Designing a minibinder against a PrcB C-terminal domain-containing protein

The target is a PrcB C-terminal domain-containing protein from Dethiobacter alkaliphilus.

Target sequence: MDWAESTKYQSGVFATTHAGQNVYLLAAGPCPSGGYRVTAKPAPQLPDTVEYKIEGPKTDEMVIQILTYPYELVLSTKPLQFVRLENNKRQAVEPQQKPPLPSR

Starting binder sequence: MRRRRLLRVRVEDENGNVRVAIIAAYDDGRDIRVEIYSSSARLTPEEEEAIREALRIARDVGAELDEENSIYVFLPGENITITIYPYEN

In silico complex, binder last:
């Protein structure tokens, strides 16, 4: 079962556990071309918090013109909180628990 | 028989110091092994193990490293972050 592949199509933060770790997918959702990416860093002055942003291609960057679904896989042994940086403003994003589909 | 992938690794410590490495990851279907090809500084054994574990978890959850995706490992006890992403050349 490909948890990341089935999860990347919606924008948001999605959470599961695996091998004793918290596993988060920071998904951009659909983007109109290549060249988009999700990047993450520790949120300044906030404990156990990840700040992430979604950035498009740079001006004049040559990119493939197909839909893409960029994400960042985030792993931690401790539960994390997330804020999205957009126009220099932090917006809290609650992780949505999305376990892998059961084997049926 | 071995499948080898070159990856870039960026490690940022609690003081904002950044170390970078190029690694080779070998996946034989059972184990993932990591070999350091170059680095601006040596990685610790703990950092190397975290990288191996992250690659195993990524494989297990179907997260393919490519132009659109990367792995971020947060080590909260030490406030160290590791980013793993593809090496394109």
């Amino acid at each position: 079962m490909d948890w990341a592949e089935s999860t990347k199509y919606q924008s948001g933060v999605f959470a599961t556990t695996h091998a004793g770790q918290n596993v988060y997918l920071l998904a951009a959702g659909p983007c109109p071309s290549g060249g988009y990416r999700v990047t993450a860093k520790p949120a300044p002055q906030l404990p156990d918090t990840v700040e992430y942003k979604i950035e498009g291609p740079k001006t004049d960057e040559m990119v493939i013109q197909i839909l893409t679904y960029p994400y960042e896989l985030v792993l931690s042994t401790k539960p994390l909180q997330f804020v999205r940086l957009e126009n220099n403003k932090r917006q809290a994003v609650e992780p949505q628990q999305k376990p892998p589909l059961p084997s049926r | 028989m071995r499948r080898r992938r070159l990856l870039r690794v960026r490690v940022e410590d609690e003081n904002g110091n950044v170390r970078v490495a190029i690694i080779a990851a070998y996946d034989d279907g059972r184990d993932i092994r990591v070999e350091i090809y170059s680095s601006s500084a040596r990685l610790t054994p703990e950092e190397e193990e975290a990288i191996r574990e992250a690659l195993r978890i990524a494989r297990d959850v179907g997260a393919e490293l490519d132009e659109e995706n990367s792995i971020y490992v947060f080590l909260p006890g030490e406030n160290i972050t590791i980013t793993i992403y593809p090496y394109e050349n």

All structures and outcomes here are computed rather than measured, so real binding may differ.

The first candidate carries F74→V. Binder F74, on strand 4, rests against target P42, S76 and L80 and pairs its backbone with target L75. The predicted verdict is an improvement, so this becomes the reference, the design that later candidates build on and are compared with. Valine keeps only the pairing and the L80 contact, while binder Y72 now reaches target V50. A smaller, strand-favoring side chain may let the strand sit closer.

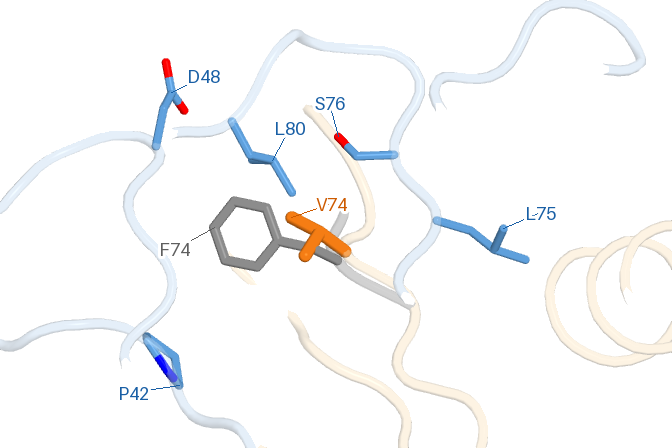
F74→V beside target P42, L75, S76 and L80, with the old side chain gray, the new one orange and target residues blue. These views use one predicted model apiece and draw its polar contacts as dashes; some don't hold up in repeat predictions, and the text doesn't count them.

Next is E68→Y. Binder E68, in the loop before strand 4, touches target T68 and P70 and pairs its backbone with target Y71. The mutation seems to enhance predicted affinity and is carried forward. Tyrosine keeps the pairing and the T68 contact. Binder N69 shifts its hydrogen bond from the backbone of target Y71 to the side chain, and binder E64 loses its bond to that residue. A ring may suit this uncharged patch better than a carboxylate.

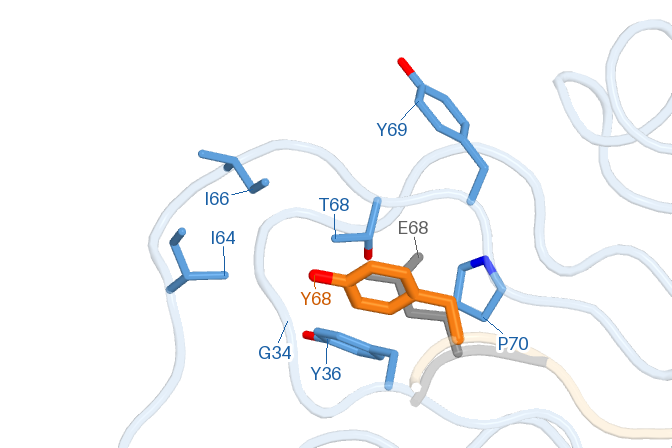
E68→Y with target I64, I66, T68 and P70.

E64→P alters a binder loop residue that now only grazes target Y71. The variant's modelled affinity is lower than that of the reference, which stays. Proline grazes the same residue, and binder T81 leaves target P42. The local contacts explain little, though proline may constrain the loop unfavorably.

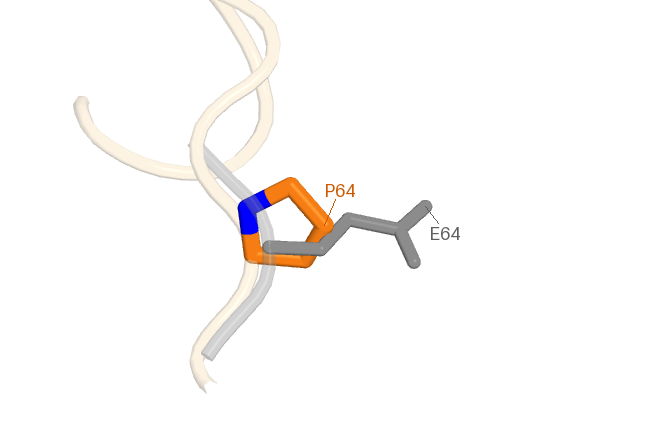
E64→P, with no target residue near enough to draw.

The binder is next changed by S70→F, I71→P and N89→D. On strand 4, S70 hydrogen-bonds to target E72 and pairs with the backbone of target L73, while I71 lies against target L73 and L75. The terminal N89 brushes target R37. What follows for predicted binding is severe impairment. These contacts largely vanish, as do the bonds from binder Y68 and N69 to target Y71. Proline probably disrupts the strand, but its share cannot be separated from the others.

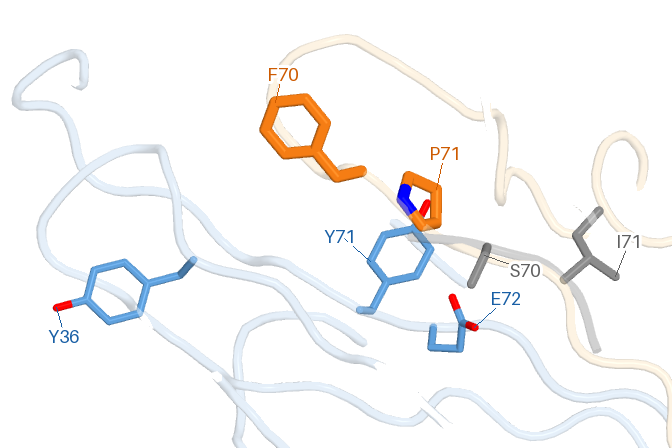
S70→F and I71→P near target Y36, Y71 and E72, with the old binder overlaid on the new pose.

S70→R replaces only the binder serine that bonds to target E72. In summary, the prediction is a setback. Backbone pairing survives, but arginine forms no salt bridge to replace the lost hydrogen bond, and binder I71 slips off target L73. The site apparently needs a side chain that fits, and opposite charge alone is not enough.

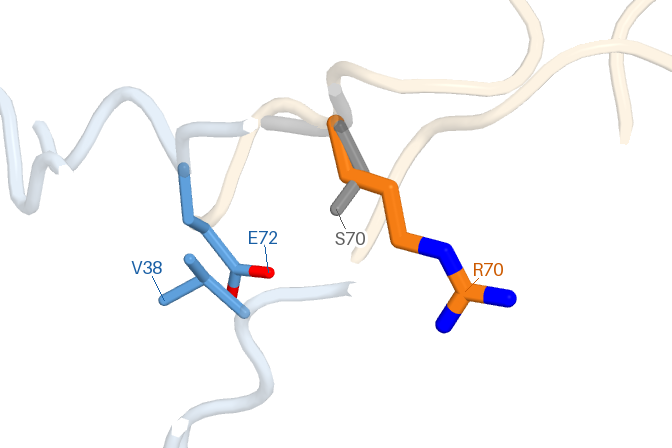
S70→R with target V38 and E72.

N69→S shortens a binder strand residue that both hydrogen-bonds to and leans on target Y71. It seems to leave predicted affinity about intact, and the reference stays. Serine keeps the packing without the bond, binder E64 regains its backbone bond to target Y71, and binder A63 leaves target L73. The gains and losses may cancel.

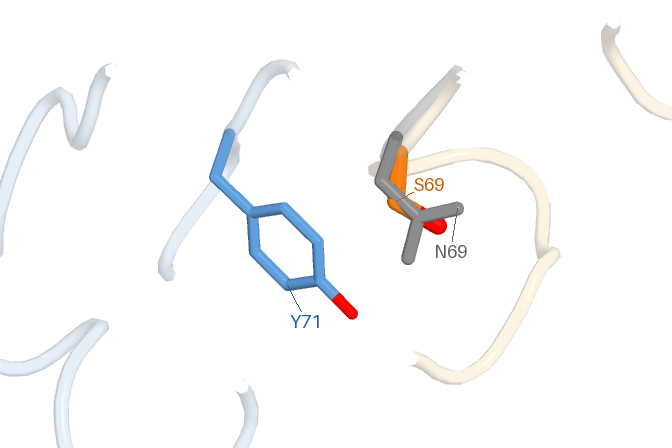
N69→S beside target Y71.

The next candidate combines D60→E, Y68→V and T83→E. Binder D60, on helix 1, bonds to and touches target H18; Y68 meets target T68 and Y71; and T83, on strand 5, skims target E72. Its computed affinity is far lower than the reference's. E60 preserves the H18 contacts and E83 skims target A40, but V68 loses both packing and pairing, and binder N69, I71 and V74 also shed contacts. Losing the ring is a plausible cause, though it is not isolated.

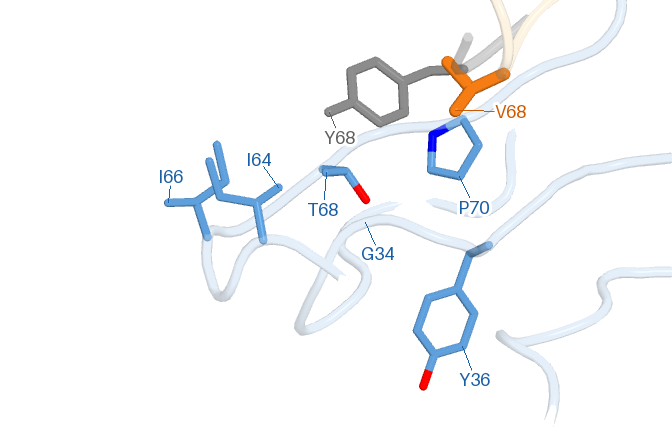
Y68→V with target I64, I66, T68 and P70.

Now the binder receives Y68→H, S70→A and V73→T. Y68 and S70 hold the start of the strand against target Y71, E72 and L73, while V73 hardly reaches target L75. The modelled consequence is impaired binding. H68 makes only glancing contacts, A70 touches target E72 without bonding to it, and T73 remains marginal. Binder I71 also leaves target L73 and L75, suggesting that the mutations together loosen the strand.

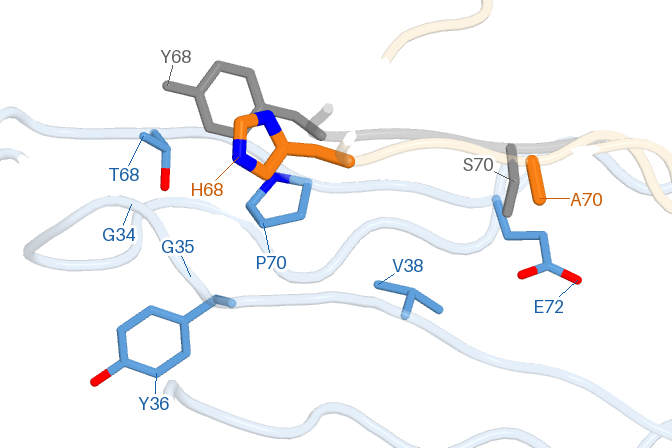
Y68→H and S70→A with target Y36, T68, P70 and E72.

N69→S, S70→T and Y72→R all lie on binder strand 4. N69 and S70 bond to target Y71 and E72, respectively. Binder Y72 nestles among target A40, K41, V50, E72 and V74 and pairs with target L73 and L75. The predicted result is a major setback. S69 loses its bond and T70 keeps its own. R72 gains a salt bridge to target E72 and a bond to the A40 backbone, but gives up target K41, V50 and V74. Polar bonds probably cannot replace a ring in this largely nonpolar site, although the threonine may contribute.

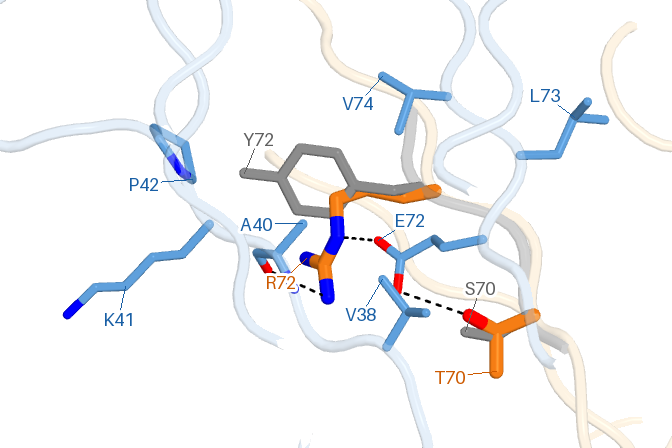
Y72→R and S70→T with target A40, K41, E72 and V74.

G62→Y puts a ring on the binder loop glycine after helix 1, whose backbone bonds to target M1. It seems to diminish predicted affinity sharply. Tyrosine finds no lasting contact and the pose shifts. Binder I57 leaves target H18 and A19, and binder V61 loses its backbone bond to target W3, despite new polar contacts from binder E64 and E78. The turn may need glycine's small size or backbone freedom.

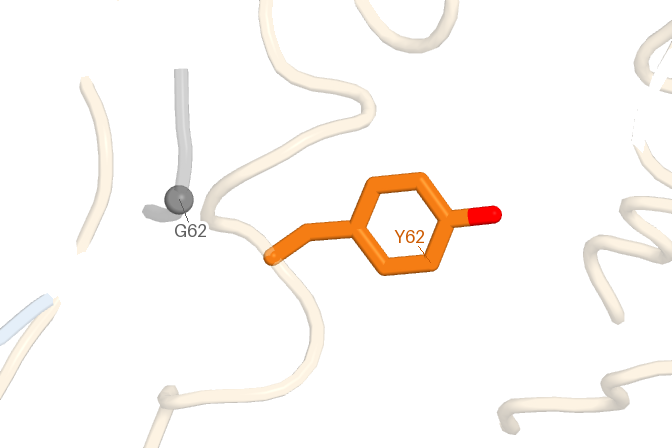
G62→Y, with the old binder overlaid on the new pose and no target residue close enough to show.

Another candidate joins A54→P, I57→V and V73→A. Binder I57, on helix 1, sits against target H18, A19, Q21 and L75, whereas A54 and V73 only brush target L75. Its expected affinity falls far below that of the reference. P54 and A73 now pack against target L75, but binder I71 leaves it, and V57 no longer reaches target A19 or Q21. A proline within the helix and a shorter side chain at 57 could each be responsible.

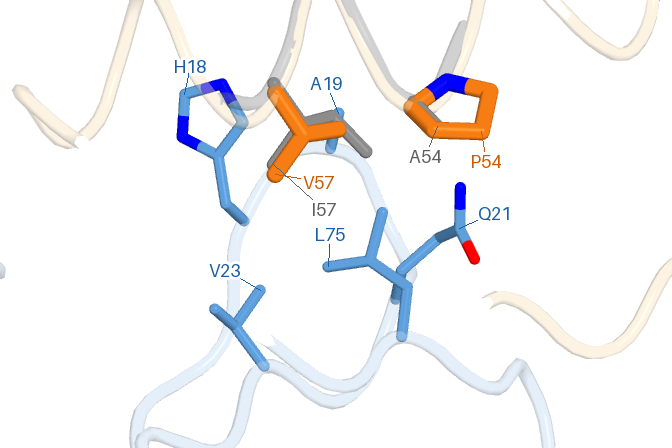
I57→V and A54→P with target H18, A19, Q21 and L75.

The binder is then changed by A41→G, R56→L and Y72→F. Binder A41, in a loop, and R56, on helix 1, make no lasting target contact, while Y72 fills the site around target A40, V50 and V74. Predicted binding is enhanced, and this candidate becomes the reference. Phenylalanine keeps all of tyrosine's contacts, and G41 and L56 remain off the interface. The hydroxyl appears dispensable, but the contacts do not explain the gain or show which mutation supplies it.

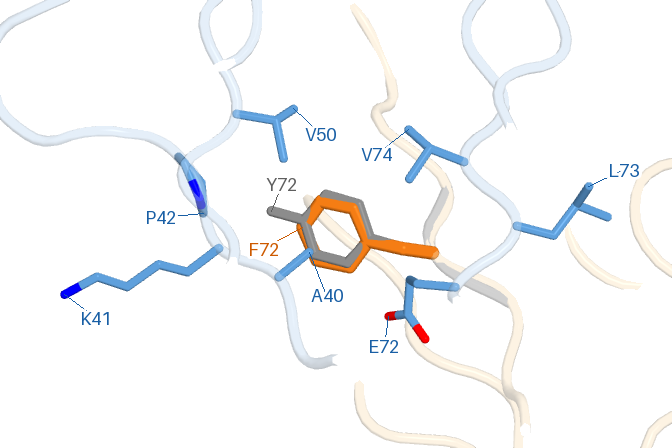
Y72→F among target A40, K41, V50, E72 and V74.

N69→S is tried on the new reference, where binder N69 still bonds to and leans on target Y71. The computed summary is a neutral change, and it is not kept. Serine again retains the packing, and the backbone bond from binder E64 returns, perhaps compensating for the lost side-chain bond.

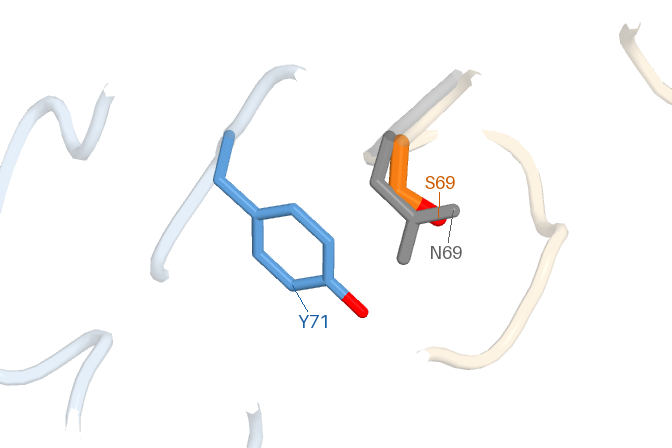
N69→S next to target Y71.

E53→Q removes a charge from binder helix 1, at a residue that just skims target Q21. It seems to leave modelled affinity essentially unchanged, so the reference stands. Glutamine skims the same residue, suggesting that charge matters little at this edge.

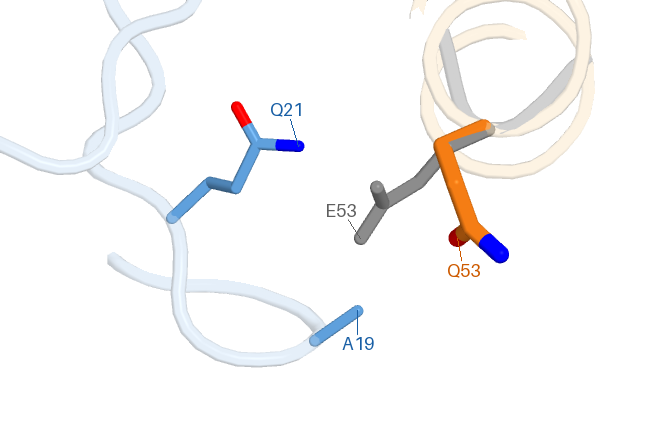
E53→Q with target A19 and Q21.

V73→I enlarges a binder strand residue in marginal contact with target L75. The variant's predicted affinity is about the same as the reference's, and it is set aside. Isoleucine is no more engaged, and binder I71 loses its contact with target L75. The extra carbon apparently buys nothing.

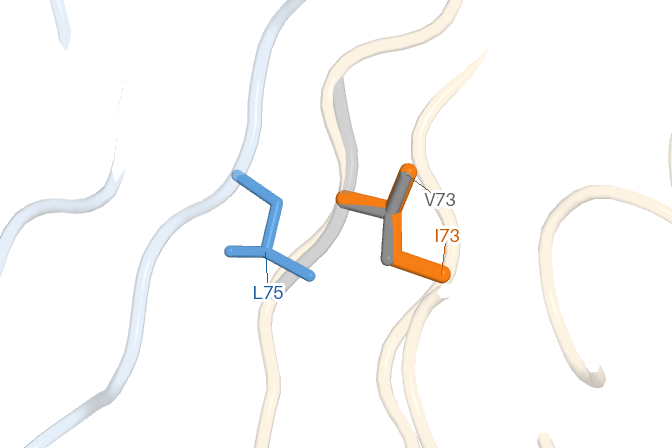
V73→I beside target L75.

G62→W changes the binder loop glycine, which now lightly touches target M1, A4, E5 and Y71. What follows for computed binding is strong impairment. As with tyrosine, the ring finds no stable partner, the pose shifts, and binder I57 and V61 lose the same contacts. This supports the inference that the turn cannot accommodate a bulky residue.

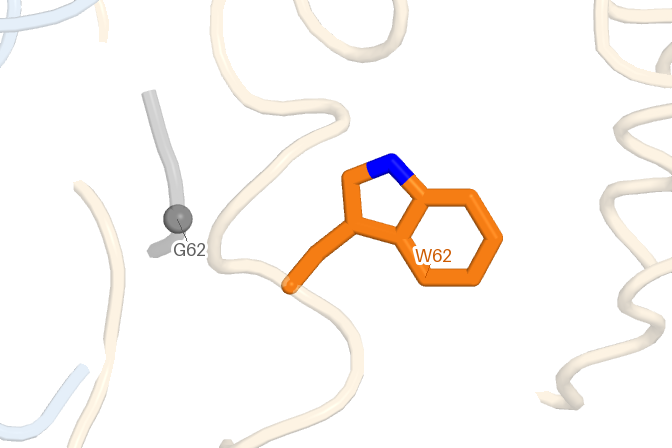
G62→W, with the old binder overlaid on the new pose and no target residue within drawing range.

The best design overall carries F74→V, E68→Y, A41→G, R56→L and Y72→F. It is predicted to bind far better than the starting binder, with a confidently modelled interface.

Final binder sequence: MRRRRLLRVRVEDENGNVRVAIIAAYDDGRDIRVEIYSSSGRLTPEEEEAIREALLIARDVGAELDEYNSIFVVLPGENITITIYPYEN

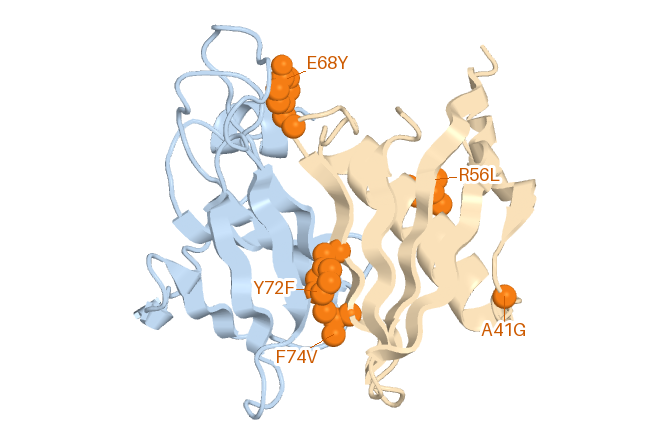
The final complex, with the target pale blue, the binder pale orange and the mutated side chains as orange spheres.

For this target, the predictions favor a binder strand that pairs with the backbone of target Y71, L73 and L75. Along that stretch of the binder, they favor tyrosine at 68, a small hydrogen-bonding serine at 70 facing target E72, and isoleucine at 71 against target L73 and L75. They also favor an aromatic ring at binder 72, by target A40, V50 and V74, and valine over phenylalanine at binder 74. Beside the strand, binder I57, D60 and V61 hold the target surface around H18 and W3, followed by glycine at 62. Binder positions 53, 69 and 73 tolerate the conservative swaps tried.

The predictions disfavor bulky rings at binder 62, proline at 64 and arginine at 70. Less certainly, since these came in combinations, they also disfavor proline within the helix or strand, valine or histidine at 68, and arginine in place of the ring at 72.